Interviewer: The target is a DUF6959 family protein from Nocardia, possibly a single domain of it: MKFDAEIIGTEGDYSLVAWEGRRFPGLLVQGDSLSILLDTLEESISELREGNVDDGMFALEAALAAVRSMIGSYERLMAYSGHPLPYAPRGNG

The starting nanobody, numbered sequentially along its chain, is: QVQLVETGGGLVQAGGSLRLSCAASGNIDRFSILGWYRQAPGKQRELVAAIMGDDVIYYADSVQGRFTISRDNAKNAVYLQMNSLTPEDTAVYFCNAKVRRPFGRSGLQKYWGQGTQVTVSS

Folding the sequences together gives this model.
């Protein structure tokens, strides 16, 4: 089954995509970007299991930074295109 | 393949400064994790500072505020500026890179430099 999708905007490696049947646009993430994210998380777990706490924590922070980058791009693209977020914005903590 | 070469070590008096350089050959991208480790005699190697991309940065508590990691993408190099040195900073310092593996391989490949000696006298 095929249906049309619309690229609403792009920021760096991320594109905001809308398609029929979804209320909110989604973020298109390339498969190699997902693969690297997984490798970084697995490096974190491996280092922690070996007792290398600082190494493991840094890999975890690096993976978290990548996810925060994805969320940041999603939110900027949603705002630019006039779409409300499908979740509550994270607090200013 | 990646090769790492450290320079800039030496002898310095307490309170002094040194700048370590790590020149990388081979492909390092924005997802690569670059770091400086140190190992004092009789101790385990410890992570001192790490960087991914240009702005995801870590420092060990013992060096926070005194050391600065940075990278130069054009020169394919990583630096460690070490200020306010104390004898407890005496160690062999190693550059490390964790790099995505070639096509079709999972996990990060780890590369180490040969190390450079830093000695801080009282």

Designer: All the structures and binding effects here come from computation, and none has been measured.

Interviewer: What does I33Y do in the binder's CDR1?

Designer: It gives a predicted loss. Ile33 rests against the target's Phe58 and Ala59. Tyrosine keeps both, reaches Ala62 and hydrogen-bonds to Thr40, but the binder's Met52 loses its hold on target Phe58 and Ala62. The ring may gain its contacts by crowding out a neighbour.

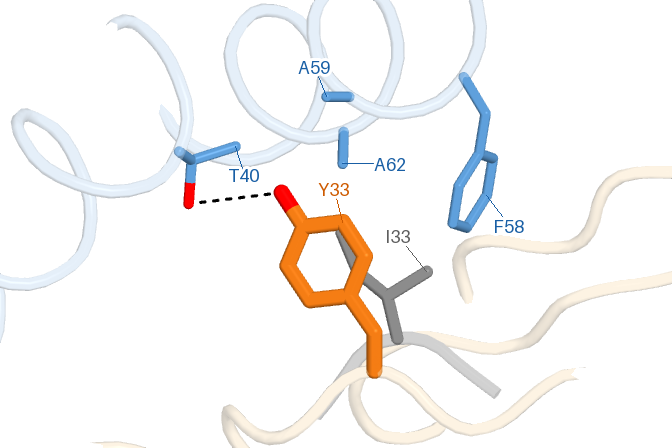
I33Y beside target Thr40, Phe58, Ala59 and Ala62, with the old side chain gray, the new one orange and target residues blue. Only one of the repeated predictions is pictured each time, with dashes for its possible hydrogen bonds; the discussion ignores those that don't recur across predictions.

Interviewer: How about L108I, in CDR3?

Designer: That mutant underperforms in silico. Leu108 lies against the target's Asp39 and Glu43, whereas isoleucine yields no reliable pose. Branching closer to the backbone may fit poorly against this helix.

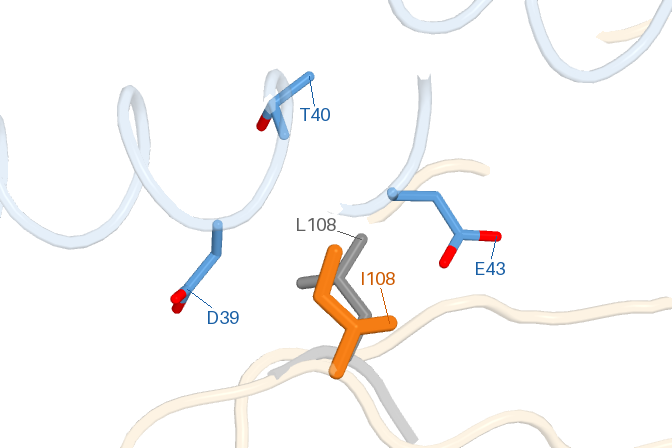
L108I with target Asp39, Thr40 and Glu43.

Interviewer: And I33T?

Designer: The predicted loss is large. Isoleucine covers target Phe58 and Ala59, but with threonine the complex cannot be placed confidently. Taken with tyrosine, this suggests the site favors a medium-sized, nonpolar side chain.

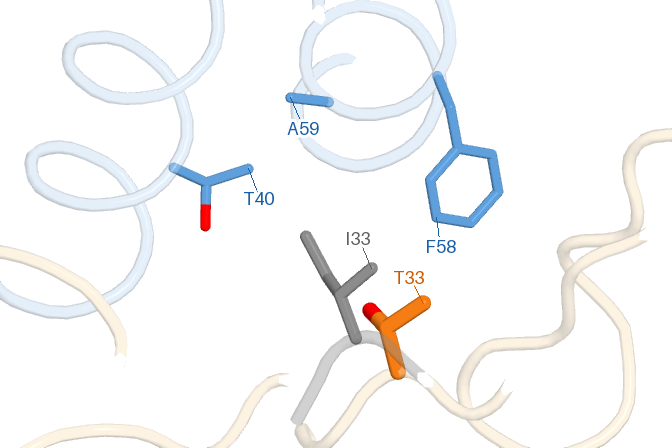
I33T with target Thr40, Phe58 and Ala59.

Interviewer: What happens with Y58T, in the binder's CDR2?

Designer: It comes out about level in silico, so the starting design remains the current lead. The binder's Tyr58 touches target Phe58 and Asp54, hydrogen-bonding to the latter; threonine keeps only Phe58. Binder Leu47 also leaves target Asp55, and binder Lys98 loses its salt bridges to Glu43 and Glu47. The contacts don't explain why this costs so little.

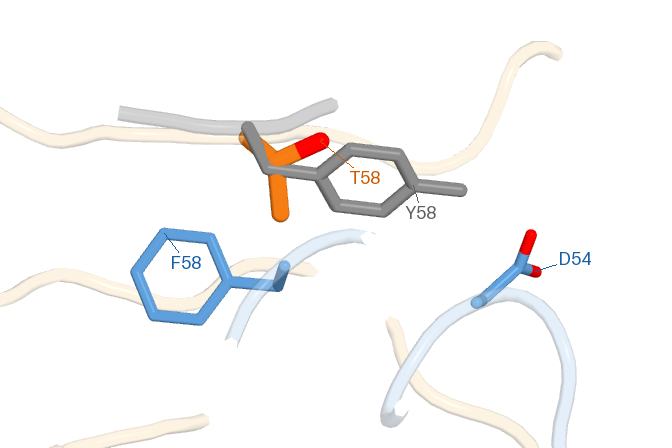
Y58T with target Asp54 and Phe58.

Interviewer: What about K98Y, in CDR3?

Designer: It underperforms badly in silico. Lys98 forms salt bridges with the target's Glu43, Glu47 and Asp55, and the tyrosine mutant has no dependable pose. A bulky, neutral ring is probably a poor match for that acidic cluster.

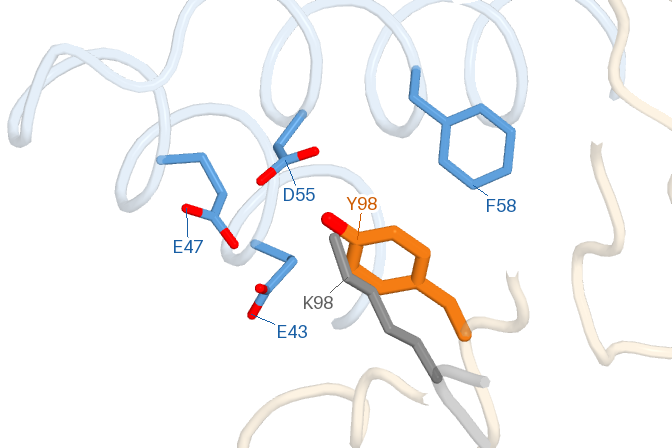
K98Y with target Glu43, Glu47, Asp55 and Phe58.

Interviewer: How does G107K fare in the same loop?

Designer: A predicted loss follows. Gly107 hydrogen-bonds through its backbone to target Asp39, while lysine finds no lasting partner. The binder's Leu108 also comes off Asp39, and its Met52 off target Phe58. Glycine may allow a loop shape that matters more than an added charge.

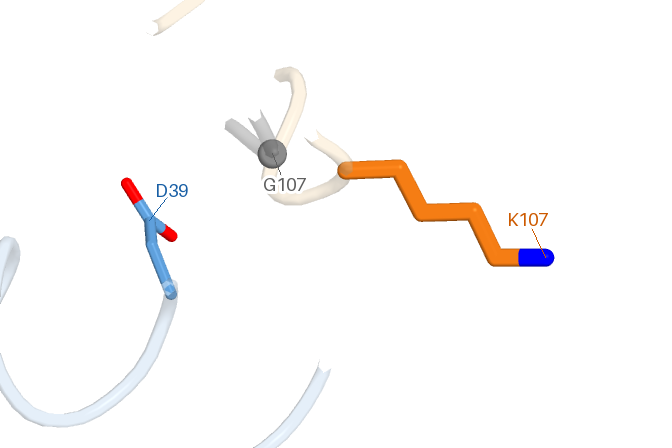
G107K with target Asp39.

Interviewer: And P102G, also in CDR3?

Designer: There is essentially no predicted change. Neither proline nor glycine contacts the target consistently, although binder Arg100 slips off target Ile36. Proline's rigidity seems dispensable here.

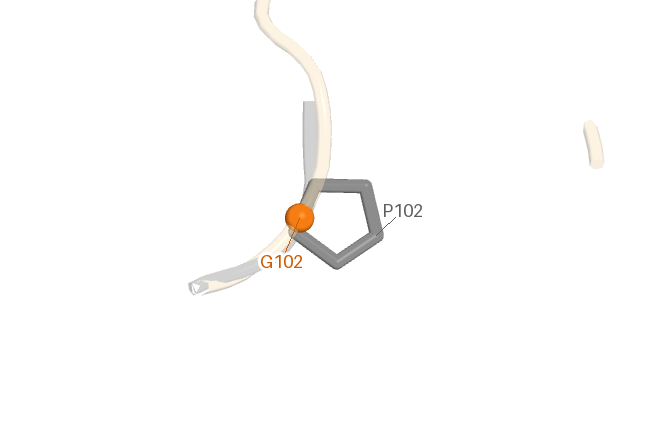
P102G, with no target residue near enough to draw.

Interviewer: What does A50Y do in CDR2?

Designer: It brings a large predicted loss. Ala50 sits directly against the target's Phe58, and tyrosine leaves the binding pose uncertain. There is probably no room for a second ring there.

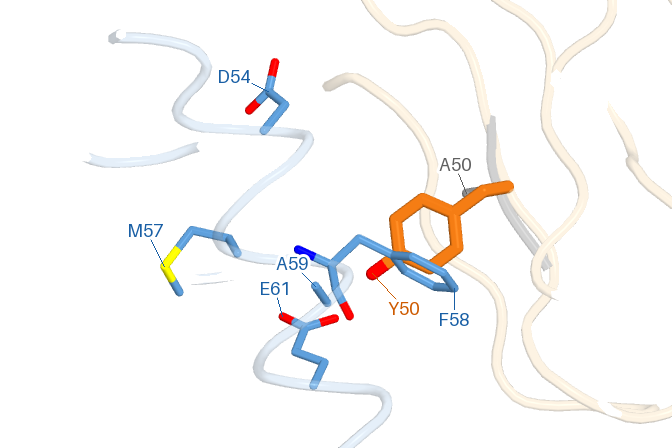
A50Y laid onto the earlier design's pose, with target Asp54, Met57, Phe58, Ala59 and Glu61.

Interviewer: How about R30S, in CDR1?

Designer: This one underperforms in silico. Arg30 makes a salt bridge with Asp13 in a target loop. Serine, short and uncharged, makes no stable contact, so the missing charge pair is the likely cause.

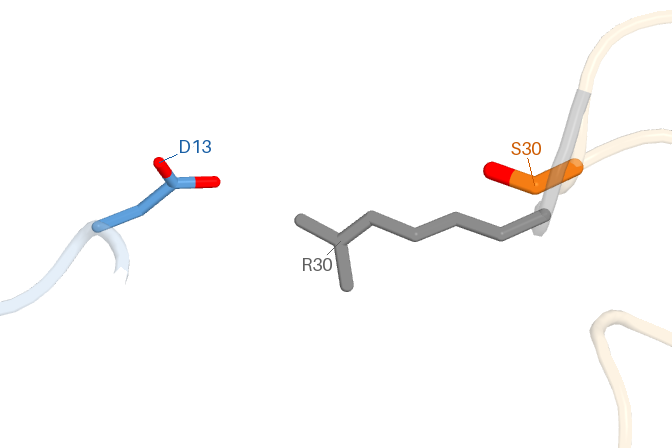
R30S with target Asp13.

Interviewer: And K110S, in CDR3?

Designer: The result is a predicted loss. Lys110 pairs with the target's Glu43 and Glu47, and with serine no convincing pose emerges. Those salt bridges plausibly help anchor the loop.

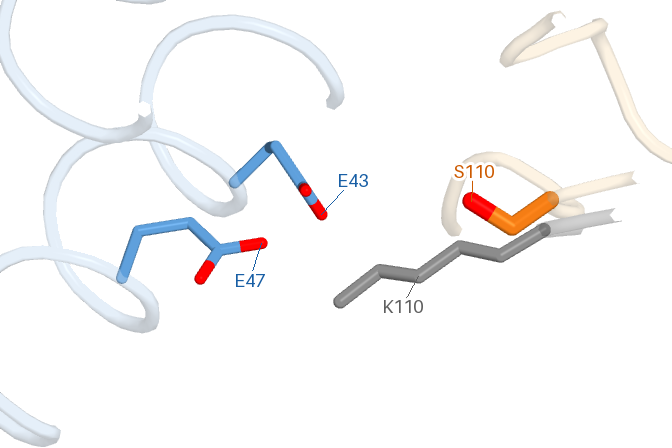
K110S with target Glu43 and Glu47.

Interviewer: What comes of K98R?

Designer: It underperforms the current lead in silico. Arginine keeps the positive charge, yet lysine's bridges to target Glu43, Glu47 and Asp55 give way to an uncertain pose. Since tyrosine also loses, I infer that this site needs a slim side chain as well as a charge.

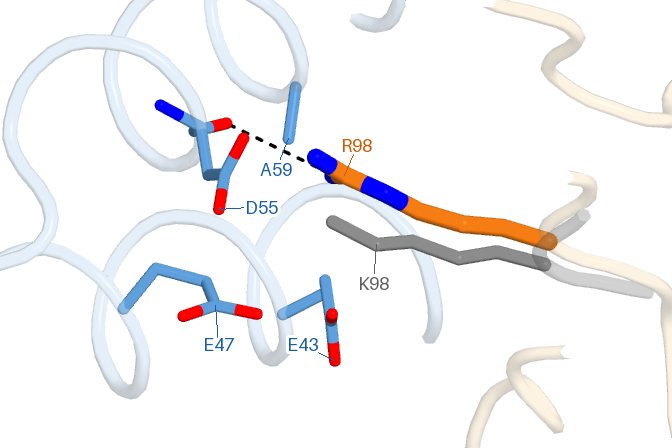
K98R with target Glu43, Glu47, Asp55 and Ala59.

Interviewer: And K110R?

Designer: That gives a predicted gain and becomes the current lead. Arginine retains lysine's salt bridges to target Glu43 and Glu47, adds another to Glu50 and hydrogen-bonds to Ser46. Its broad guanidinium group offers several hydrogen-bond donors, which appears to suit acids spaced along one helix face.

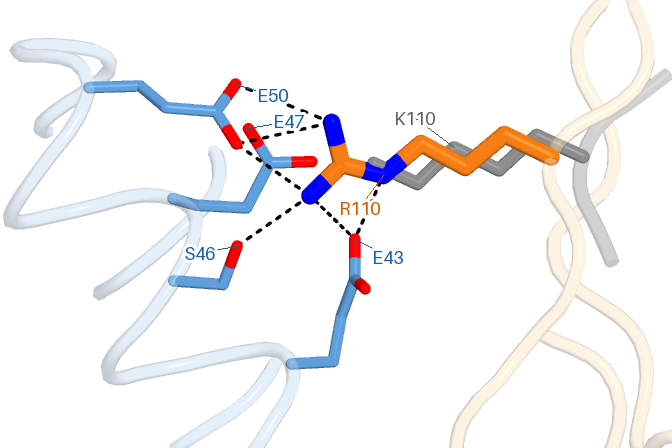
K110R with target Glu43, Ser46, Glu47 and Glu50.

Interviewer: With Arg110 in place, what does R100H do in CDR3?

Designer: It roughly ties in silico and is not kept. Arginine and histidine both lean on the target's Ile36, so this position seems to have little need of a full positive charge.

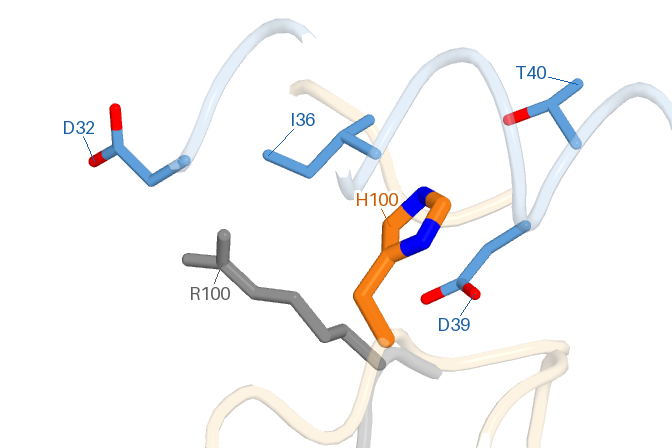
R100H with target Asp32, Ile36, Asp39 and Thr40.

Interviewer: What about M52Y, in CDR2?

Designer: It outperforms in silico, so the current lead is now M52Y/K110R. Met52 contacts target Phe58 and Ala62, and tyrosine extends that coverage to Ala65. The binder's Ile33 picks up Ala62, while its Val56 lets go of it. Alanines leave a shallow, nonpolar surface on a helix, and a flat ring probably covers it better than methionine does.

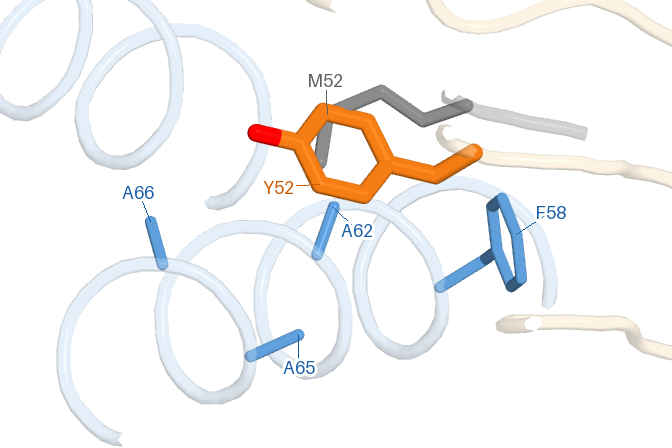
M52Y with target Phe58, Ala62, Ala65 and Ala66.

Interviewer: How does R110S compare with that lead?

Designer: It shows a predicted loss. Arginine's links to target Glu43, Ser46, Glu47 and Glu50 disappear, and serine offers no persistent contact in return. Binder Lys98 also loses its bridge to Glu47, hinting that the two basic residues support each other.

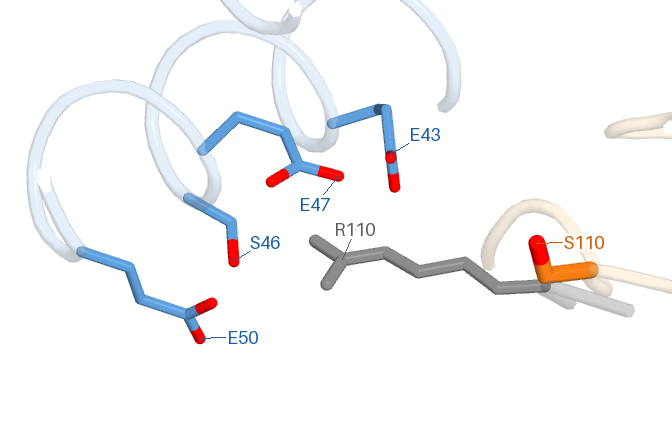
R110S with target Glu43, Ser46, Glu47 and Glu50.

Interviewer: And R110D?

Designer: Aspartate underperforms in silico too. In place of arginine's salt bridges, it puts a negative charge near target Glu43 and Glu47, where repulsion is expected. Every substitution at this position fits a preference for a long, positive side chain.

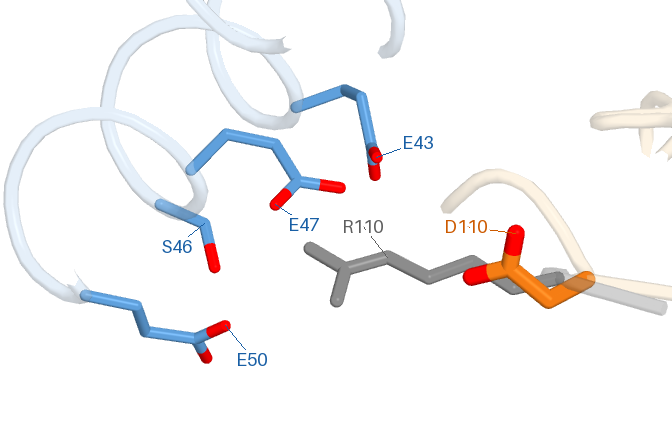
R110D with target Glu43, Ser46, Glu47 and Glu50.

Interviewer: What does Y58L do in the binder's CDR2?

Designer: It produces a predicted loss. Leucine still touches target Phe58 but gives up tyrosine's packing and hydrogen bond with Asp54. That can hardly be the whole reason, because threonine drops the same contacts and holds level, albeit in the starting design. The contacts leave the difference unexplained.

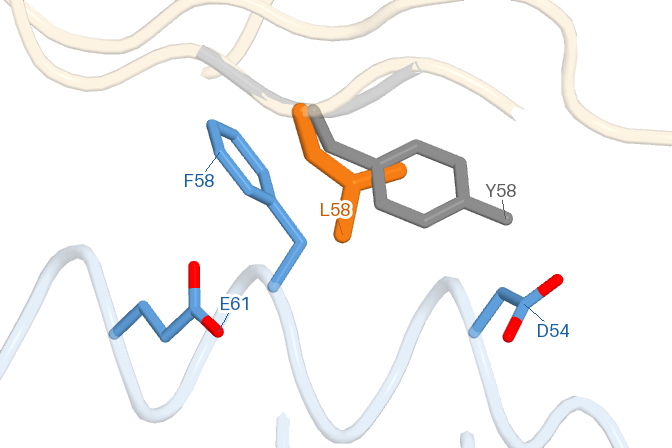
Y58L with target Asp54, Phe58 and Glu61.

Interviewer: How about R100Y?

Designer: The prediction is about unchanged, and the current lead stays. In this lead, Arg100 only grazes target Asp32 and Ile36. Tyrosine lies against Ser35, Ile36 and Asp39 and hydrogen-bonds to Ser35, while binder Leu108 gains target Thr40. Extra contacts need not improve predicted binding, and this position appears tolerant.

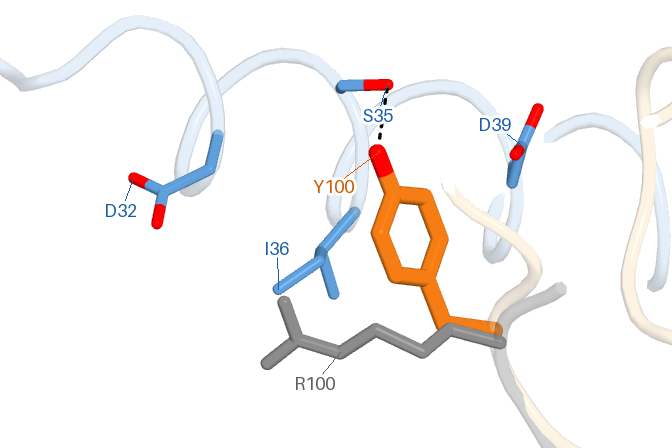
R100Y with target Asp32, Ser35, Ile36 and Asp39.

Interviewer: And Y52W?

Designer: It performs about equally in silico and is not carried forward. Tryptophan keeps tyrosine's contacts with target Phe58, Ala62 and Ala65 and adds Ala66, but binder Ile33 loses Ala62. The two effects may cancel, leaving either ring suitable.

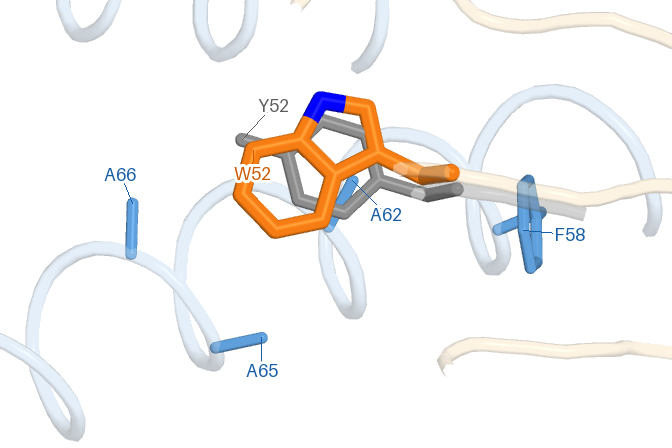
Y52W with target Phe58, Ala62, Ala65 and Ala66.

Interviewer: Which design is best overall?

Designer: M52Y/K110R, with a large predicted gain over the start and a moderately confident modelled interface. Its sequence is: QVQLVETGGGLVQAGGSLRLSCAASGNIDRFSILGWYRQAPGKQRELVAAIYGDDVIYYADSVQGRFTISRDNAKNAVYLQMNSLTPEDTAVYFCNAKVRRPFGRSGLQRYWGQGTQVTVSS

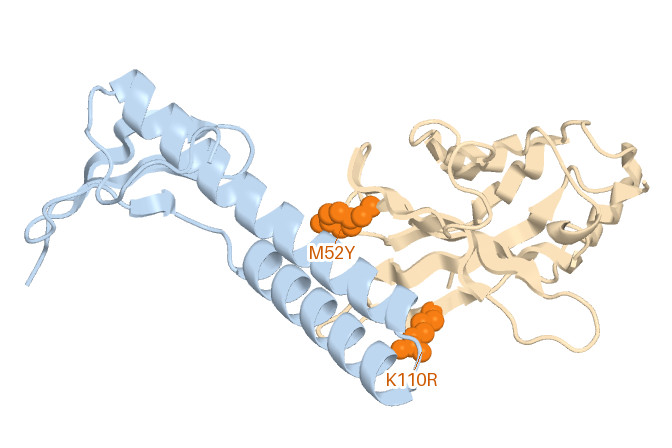
The whole final complex, with the target pale blue, the binder pale orange and the M52Y/K110R side chains as orange spheres.

Interviewer: So what does this target want from a binder?

Designer: The predictions favor positive charge against its acidic patch and closely fitted cover for its nonpolar one. Facing target Glu43, Glu47 and Glu50, they favor arginine at binder position 110 and the slimmer lysine at 98. Binder Arg30 supplies a separate charge pair with target Asp13.

Around target Phe58 and the nearby alanines, they favor binder Ile33, a small Ala50 and an aromatic ring at 52. Binder Tyr58 adds a hydrogen bond to target Asp54, though threonine is tolerated in the starting design. Beside target Asp39, binder Gly107 and Leu108 are best kept, while positions 100 and 102 look more forgiving.

The predictions argue against bulk at binder positions 33, 50 and 98, threonine at 33, leucine at 58, and removing the positive charges at 30, 98 or 110. Even a conservative substitution has to suit its site: lysine to arginine is a predicted gain at 110 and a predicted loss at 98.